The target was the addiction module toxin RelE from Enterobacterales, with the sequence: MGKSKRARLPFRSDYTKTFVKAWERYNKAGRRDMHETAAIMSMVLSGNPLPAHYNDHALTGNMQGFRELHIGGDYLLVYRLDDEKHLVVFTDLGTHAELFE

The starting binder was a nanobody, numbered here sequentially along its chain: QVQLVESGGGLVQAGGSLRLSCAASGSTSSITAMGWYRQAPGKQRELVAAIFEDDRTIYADSVKGRFTISRGNAKNTVYLQMNSLSVEDTAVYYCAASTLSPLLILNPNSKRLYWGQGTQVTVSS

Computed backbone of the complex, before any changes:
């Protein structure tokens, strides 16, 4: 039985309306692997370090408080992490240009 | 399209308070974030505060604890309550809105933001 290995629950999740719309858009377009995106989101919720190639990092300046990771190339997942509330808020999904420029 | 109209600027003594308003009209249901920027003479435009559609907020370090951004009952109006004003707060204050990524509100150089005309705030000593 693996039940004795469960030390903590994963982070709770929330999703902005913008994130949901972006997810739907990419899912309908069929040009991105949404299974991979969901798996990465699961890793974020686990609280464990992500593989280094995703380049998960905190944003700075005006974007202080957000984190981003690179799903691949310029395709980004942006989220907020609230340790006090044990919560991840998935904020947006898209290319760097779509999100920031 | 979205139009933004600021109001509430003026002259105020140091230590005083002022409340700015920004009313959005047009395609307001498309707005994903709104914010306040300011620009003092000879300085670059800087973010003061932003509010997202989930009501989360971001503040510049220079205004934390003194300024509060909030949203009106109709959700297409935002306010900036400015307390404990000092001469360093003197600037033209601009309302901004995004109808695309909410993160654009955090980039003052984005050409895809909507901007109001600005309202002058002058703090005298």
């Amino acid at each position: 039985m693996g039940k004795s290995k469960r030390a903590r629950l994963p982070f709770r999740s929330d999703y902005t309306k913008t994130f949901v719309k972006a997810w739907e858009r990419y899912n309908k377009a069929g040009r991105r692997d949404m299974h991979e995106t969901a798996a990465i989101m699961s890793m974020v919720l686990s609280g464990n370090p992500l593989p280094a190639h995703y380049n998960d990092h905190a944003l700075t300046g005006n974007m202080q408080g957000f984190r981003e990771l690179h799903i691949g190339g310029d395709y980004l997942l942006v989220y907020r992490l609230d340790d006090e509330k044990h919560l991840v808020v998935f904020t947006d999904l898209g290319t760097h240009a779509e999100l920031f420029e | 399209q979205v139009q933004l109209v600021e109001s509430g600027g003026g002259l105020v003594q140091a230590g005083g308070s002022l409340r700015l308003s920004c009313a959005a009209s047009g395609s307001t249901s498309s707005i994903t974030a709104m914010g306040w920027y300011r620009q003092a003479p000879g300085k670059q435009r800087e973010l003061v505060a932003a509010i997202f559609e989930d009501d989360r907020t971001i503040y510049a370090d220079s205004v934390k604890g003194r300024f509060t951004i909030s949203r009106g009952n109709a959700k297409n109006t935002v306010y900036l309550q400015m307390n404990s004003l000092s001469v360093e707060d003197t600037a033209v204050y601009y309302c901004a809105a995004s109808t695309l990524s909410p993160l654009l509100i955090l980039n003052p150089n984005s050409k895809r933001l909507y901007w109001g005309q600005g309202t002058q705030v002058t703090v005298s000593s």

Every structure and binding outcome below was computed, and nothing was tested at the bench.

## Step 1: L104I and P108Y

The binder was changed by L104I and P108Y, both in CDR3, and the predicted result was weaker binding. L104 had rested against target L99, F100 and E101, whereas isoleucine reached only E101. P108 had grazed target N62, and tyrosine found no lasting partner.

Elsewhere, binder I58 and L106 lost contact with target F66, and L106 lost its backbone hydrogen bond to target N62, although binder E53 gained contacts with target T16 and K17. Isoleucine branches closer to the backbone than leucine, which may have shifted the loop. The starting design was kept.

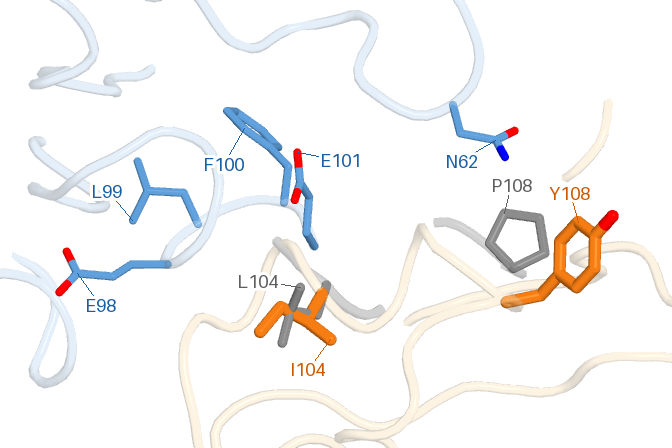
L104I and P108Y beside target N62, L99, F100 and E101, with old side chains in gray, new ones in orange and target residues in blue. Throughout, dashed lines are the polar contacts of just the one model drawn; the text goes by what most predictions agree on, which may be fewer bonds.

## Step 2: D54W and R112N

The D54W and R112N changes were predicted to hurt binding badly. In CDR2, D54 had formed a salt bridge with target R80, and in CDR3, R112 had hydrogen-bonded to the backbone of target A97. The variant could not be placed reliably on the target, so there were no new contacts to inspect. Tryptophan lacks the negative charge and asparagine lacks arginine's reach, so either could have been responsible. Neither was kept.

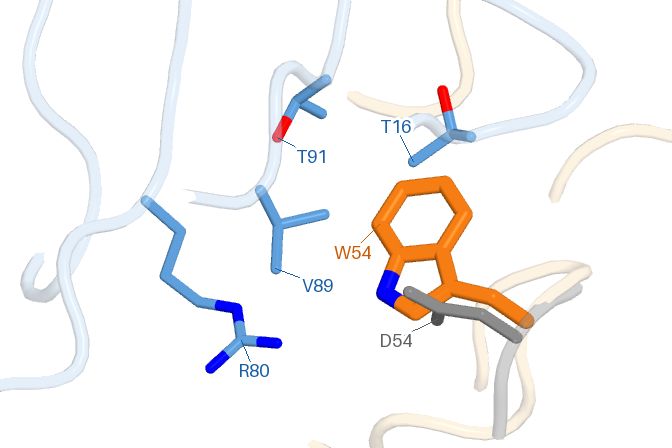
D54W with target T16, R80, V89 and T91.

## Step 3: I58K and L100G

Relative to the best design so far, the variant with I58K and L100G was predicted to bind better. In CDR2, I58 had leaned on target F66. Lysine instead lay along target N62, M63 and Q64 and hydrogen-bonded to the backbone of N62 and Q64. Binder E53 also gained a hydrogen bond to the backbone of target T18.

Lysine's flexible stem and polar tip plausibly suited the exposed backbone of this target loop. Binder position 100, in CDR3, had no stable contact before or after, though glycine could have altered how CDR3 bent. Both changes were carried forward.

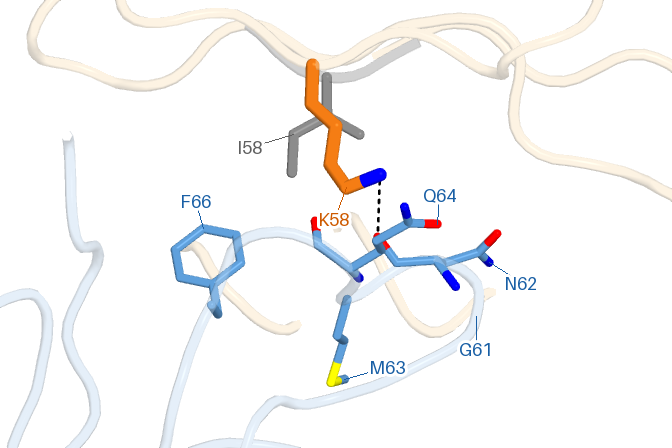
I58K with target N62, M63, Q64 and F66.

## Step 4: F52H and L106I

The F52H and L106I variant was expected to bind far worse than the best design so far. F52 in CDR2 and L106 in CDR3 had both pressed against target F66. L106 had also touched target N62 and M63, with its backbone hydrogen-bonded to N62. No dependable complex emerged for the variant. A more polar ring and a differently branched side chain may have disturbed the hydrophobic cluster around F66, and both were dropped.

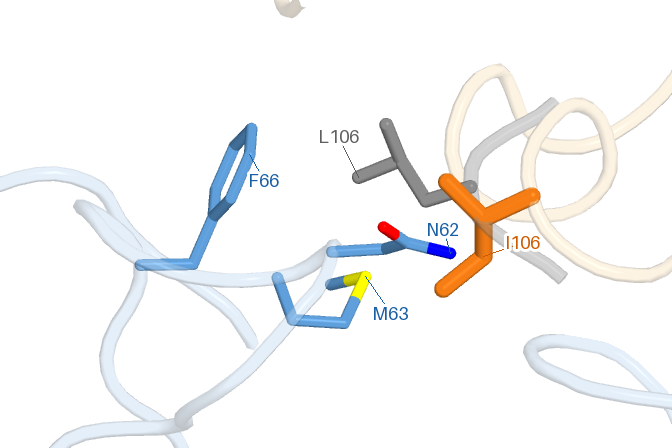
L106I with target N62, M63 and F66.

## Step 5: K58Y and R112Y

K58Y and R112Y gave what was predicted to be a much poorer binder than the best design so far. Both original residues had bonded to the target's backbone, K58 at N62 and Q64, and R112 at A97 and E98. With the tyrosines, the binder's position became uncertain. A rigid ring may be less able than a flexible chain to reach such backbone groups, but the two effects could not be separated. The pair was discarded.

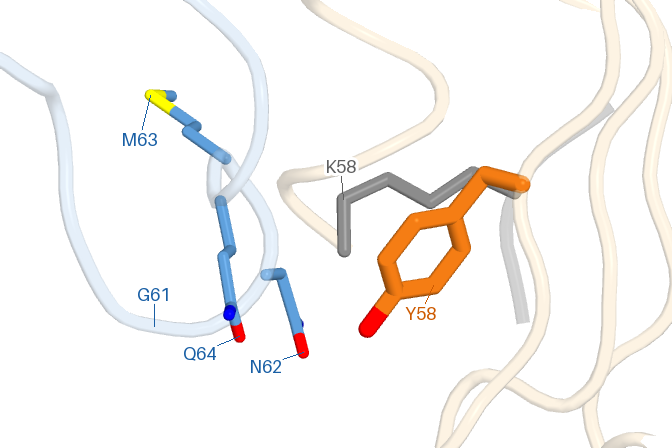
K58Y with target G61, N62, M63 and Q64.

## Step 6: L106V and R112N

The binder was changed by L106V and R112N, and a large loss of predicted binding followed. No trustworthy arrangement of the complex was found. Both changes shortened CDR3 side chains, so valine may have fallen short of target M63 and F66, and asparagine of the backbone of target A97 and E98. The design from step 3 remained in place.

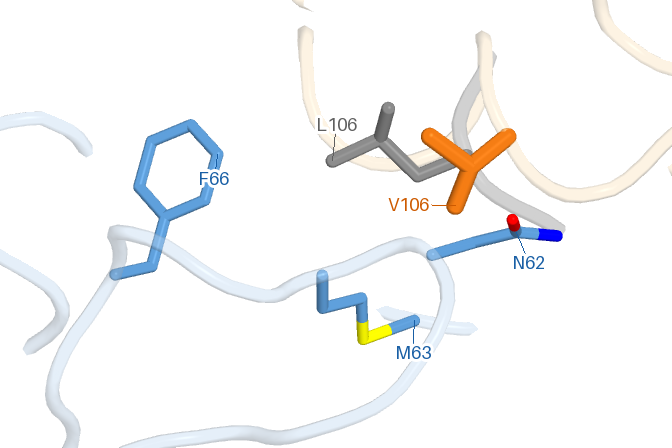
L106V with target N62, M63 and F66.

## Step 7: S101E and L106I

The S101E and L106I changes sharply reduced predicted binding. In CDR3, S101 had hydrogen-bonded to target D92 and to the backbone of target L99, while also resting on L99. The variant had no reliable placement, but glutamate would presumably have brought a negative charge close to the acidic D92. L106I could also have spoiled the fit against target M63 and F66, so repulsion was only one candidate explanation. Neither change was retained.

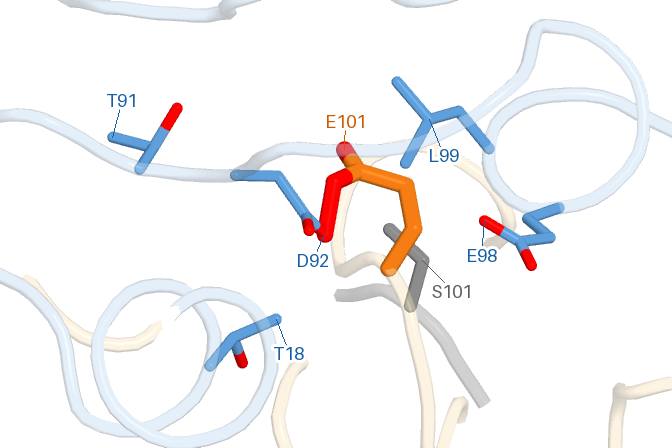
Binder S101E with target T18, D92, E98 and L99.

## Step 8: E53Y and L106G

The E53Y and L106G variant was modelled as binding worse than the best design so far. In CDR2, E53 had touched target K17 and hydrogen-bonded to the side chain and backbone of target T18. Tyrosine kept only the K17 contact.

Glycine at binder position 106 preserved the backbone hydrogen bond to target N62, which needs no side chain, but gave up leucine's packing against N62, M63 and F66. Binder L103 picked up a contact with M63, apparently too little to compensate. The changes were set aside.

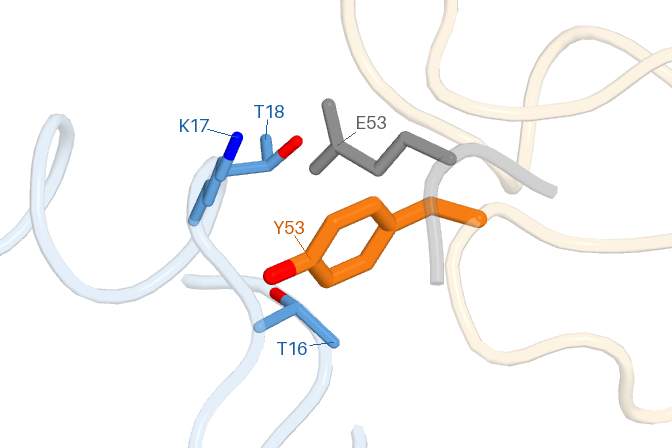
E53Y with target T16, K17 and T18.

## Step 9: N107Y and R112Q

N107Y and R112Q in CDR3 made a far poorer predicted binder than the best design so far. N107 had hydrogen-bonded to the backbone of target F100, and R112 to that of A97 and E98, so both had held the target's C-terminal end. The variant could not be positioned with confidence. Tyrosine may have been too bulky, or the uncharged glutamine too short, and neither went forward.

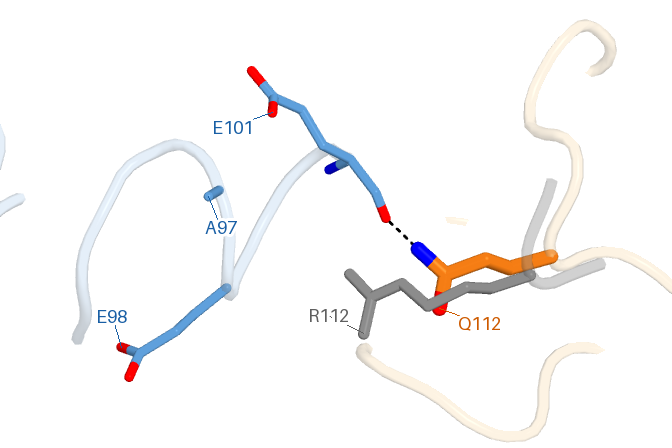
R112Q with target A97, E98 and E101.

## Step 10: L106H and N107Y

The binder received L106H and N107Y, and its computed binding was severely impaired. These CDR3 neighbours had linked separate parts of the target, with L106 on N62, M63 and F66 and N107 on the backbone of F100. The variant settled into no convincing complex. Adjacent aromatic rings may have crowded a closely fitted stretch of the loop. Both changes were rejected.

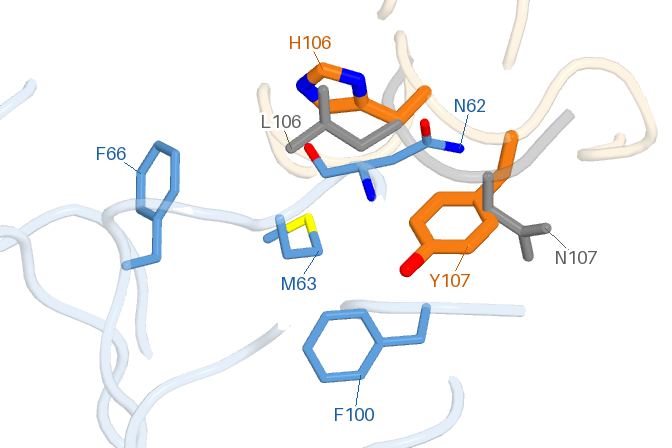
L106H and N107Y with target N62, M63, F66 and F100.

## Step 11: F52T and E53F

The F52T and E53F changes in CDR2 were predicted to hurt binding greatly. F52 had lain against target F66, while E53 had touched target K17 and hydrogen-bonded to T18. The new contacts were unknown because the binder's placement was unreliable. Threonine offers much less hydrophobic surface than a phenyl ring, and phenylalanine cannot make glutamate's side-chain hydrogen bonds, so each was a plausible cause. Neither was adopted.

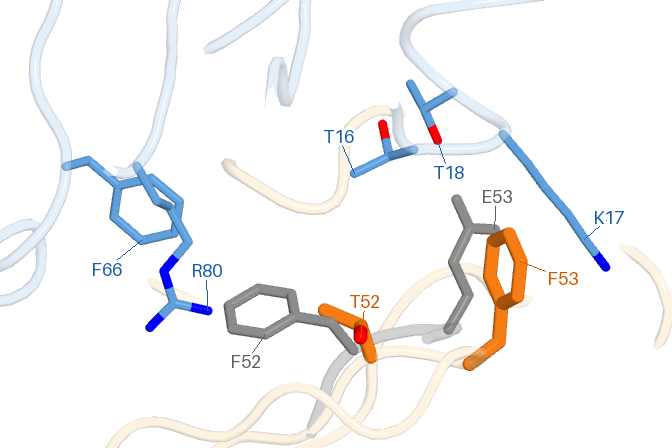
E53F and F52T, with the variant laid onto the earlier design's pose, beside target K17, T18, F66 and R80.

## Step 12: T57L and P108I

Relative to the best design so far, T57L with P108I was expected to bind worse. Position 57 in CDR2 only brushed target R80, whether as threonine or leucine. In CDR3, isoleucine lost proline's faint contact with target N62, and binder L103 gained one with target T91. These small differences did not explain the outcome, although proline may have helped to hold the loop's shape. The pair was dropped.

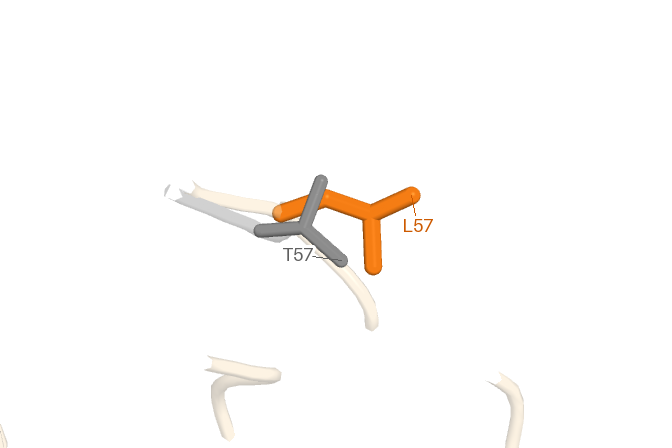
T57L, with no target residue near enough to be drawn.

## Step 13: S101R and N109D

The S101R and N109D variant was predicted to bind the target better than the best design so far. Where serine had hydrogen-bonded to target D92, arginine formed a salt bridge. It stayed against target L99 and exchanged the bond to that residue's backbone for one to the backbone of target L93. Binder L103 also reached target T91.

Arginine came close to the similarly charged target R25, a cost that the pairing with D92 may have outweighed. That reading agreed with the result for glutamate in step 7. Position 109, also in CDR3, had no persistent contact in either form, though an indirect contribution remained possible. Both changes were carried forward.

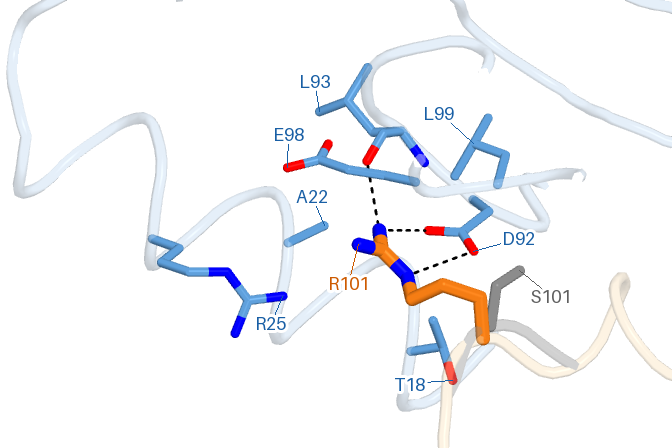
S101R with target R25, D92, L93 and L99.

## Step 14: S110D and R112Y

With S110D and R112Y, the nanobody was predicted to be a much poorer binder than the best design so far. S110 had hydrogen-bonded to the backbone of target E101, and R112 to that of A97 and E98. Neither replacement held on to the target, and aspartate may have been repelled by this acidic stretch.

Farther away, binder F52, K58 and L103 lost their respective contacts with target F66, M63 and V78, although K58 gained F66. This suggested that releasing one edge of CDR3 could unsettle the centre of the interface. The changes were discarded.

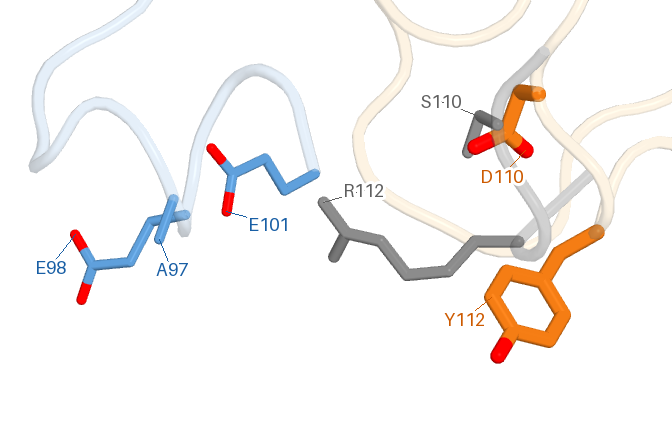
R112Y and S110D with target A97, E98 and E101.

## Step 15: F52Y and K111N

The binder was changed by F52Y and K111N, and predicted binding declined. Phenylalanine had sat against target F66, but tyrosine only skimmed it, perhaps because the added hydroxyl displaced the ring. In CDR3, asparagine lost lysine's marginal contact with target E101 and removed a positive charge near it. Binder E53 also lost its bond to the backbone of target T18, while binder K58 and L103 came away from target M63 and F100, respectively. The design from step 13 was kept.

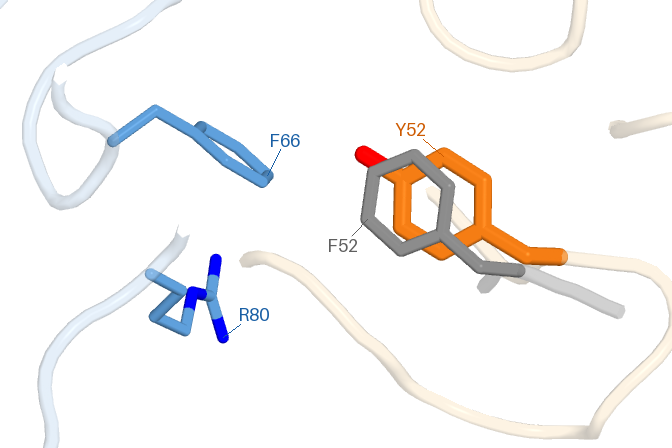
F52Y with target F66 and R80.

## Step 16: R56Y and K58S

The R56Y and K58S changes in CDR2 helped predicted binding. In the best design so far, R56 had formed a salt bridge with target D14 and touched V89. Tyrosine lay against target F66 and R80 instead, and the salt bridge between binder D54 and R80 returned. Replacing a positive side chain near R80 with a neutral ring may have made that pairing easier while extending the cluster around F66.

Serine gave up lysine's hydrogen bonds and only grazed target N62 and Q64. Also lost were the hydrogen bonds of binder E53 to the backbone of target T18 and of the binder T57 backbone to R80, along with binder L103's contact with target T91. Serine may have made room for the tyrosine or simply been tolerated. Both changes were carried forward.

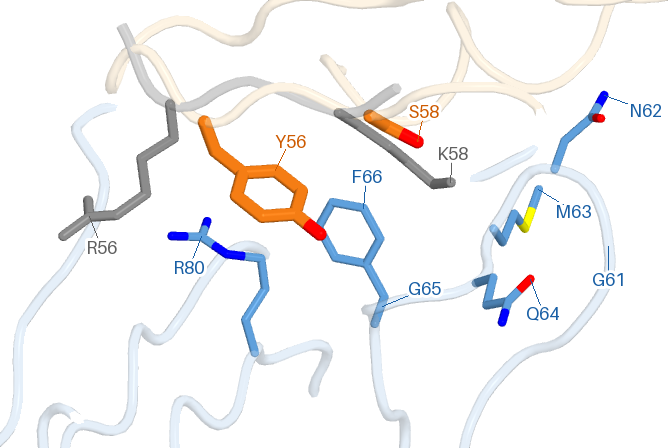
R56Y and K58S with target N62, Q64, F66 and R80.

## Step 17: F52I and L106S

Relative to the best design so far, F52I with L106S was computed to bind far worse. Isoleucine still touched target F66, but serine kept only target M63, losing the packing on N62 and F66 and the backbone hydrogen bond to N62. Binder Y56 also left F66, and the links from binder D54 and S110 to target R80 and E101 broke. New contacts, including binder L47 and A50 with M63, apparently could not replace the cover over F66. Neither change was kept.

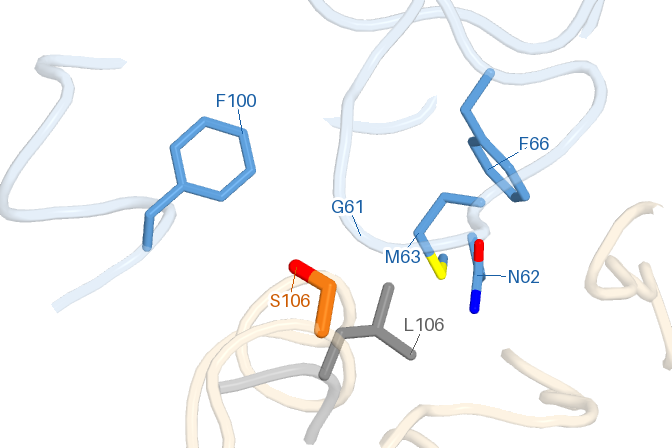
L106S with target N62, M63, F66 and F100.

## Step 18: P102N and L106I

The P102N and L106I variant was predicted to bind worse than the best design so far. In CDR3, P102 had rested on target T18, whereas asparagine hydrogen-bonded to target T16, T18 and the backbone of T91. Isoleucine touched target M63 and F100 but lost leucine's contacts with N62 and F66. Added hydrogen bonds need not bring a net gain, since polar groups must give up water to form them, and losing proline's rigidity or leucine's fit may have cost more. The pair was set aside.

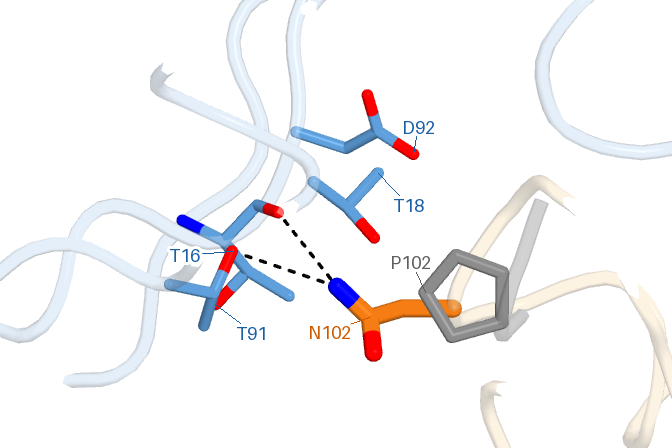
P102N with target T16, T18, T91 and D92.

## Step 19: E53D and P102K

E53D and P102K gave a poorer predicted binder than the best design so far. E53 had touched target T16 and hydrogen-bonded to T18, but aspartate, with the same charge and one carbon less, made no lasting contact. Reach therefore seemed to matter. Lysine traded proline's contact with T18 for one with T16, and binder L103 regained target T91. Neither change was retained.

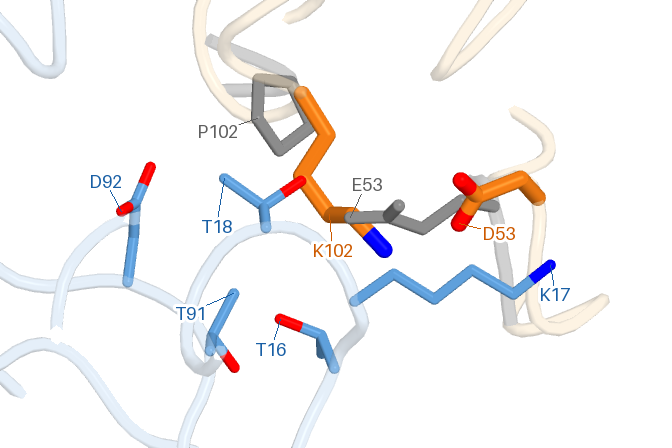
P102K and E53D with target T16, K17, T18 and T91.

## The final design

The best design overall came from step 16 and carried R56Y, K58S, L100G, S101R and N109D. It was predicted to bind far better than the starting nanobody, and its interface was modelled with confidence.

Its sequence was: QVQLVESGGGLVQAGGSLRLSCAASGSTSSITAMGWYRQAPGKQRELVAAIFEDDYTSYADSVKGRFTISRGNAKNTVYLQMNSLSVEDTAVYYCAASTGRPLLILNPDSKRLYWGQGTQVTVSS

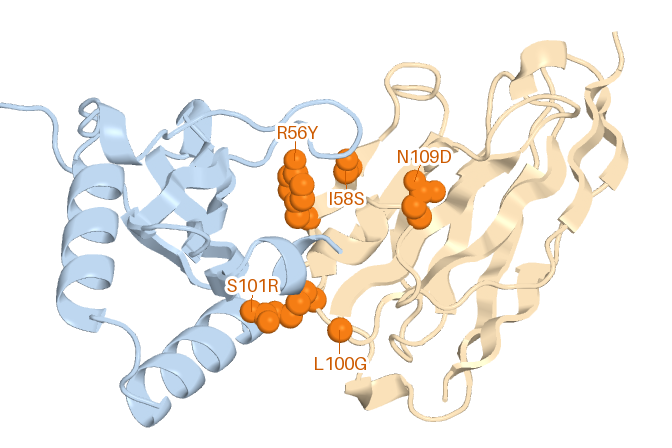
The whole final complex, with the target in pale blue, the binder in pale orange and side chains that differ from the start as orange spheres.

Because changes always came in pairs, the preferences at single positions were inferences. The predictions favored a hydrophobic centre, with binder F52, Y56, L103 and L106 gathered around target F66, and binder L103 and L104 against target F100. Shape appeared to matter closely, since every variant that replaced F52 or L106 fared worse, even with a similar side chain.

Around that centre, the predictions favored complementary charges, with arginine at binder position 101 for target D92 and aspartate at 54 for target R80. They also favored a glutamate at 53, long enough to reach target T18, and binder N107, S110 and R112 as hydrogen-bond partners for the target's C-terminal backbone. Binder position 58 was more accommodating, as both lysine and serine appeared in improved designs.

The changes to avoid, on these predictions, were shrinking or reshaping binder residues 52, 104 and 106, replacing R112, putting an acid at 101 or 110, putting large rings at 53, 54 or 107, and removing the prolines at 102 and 108.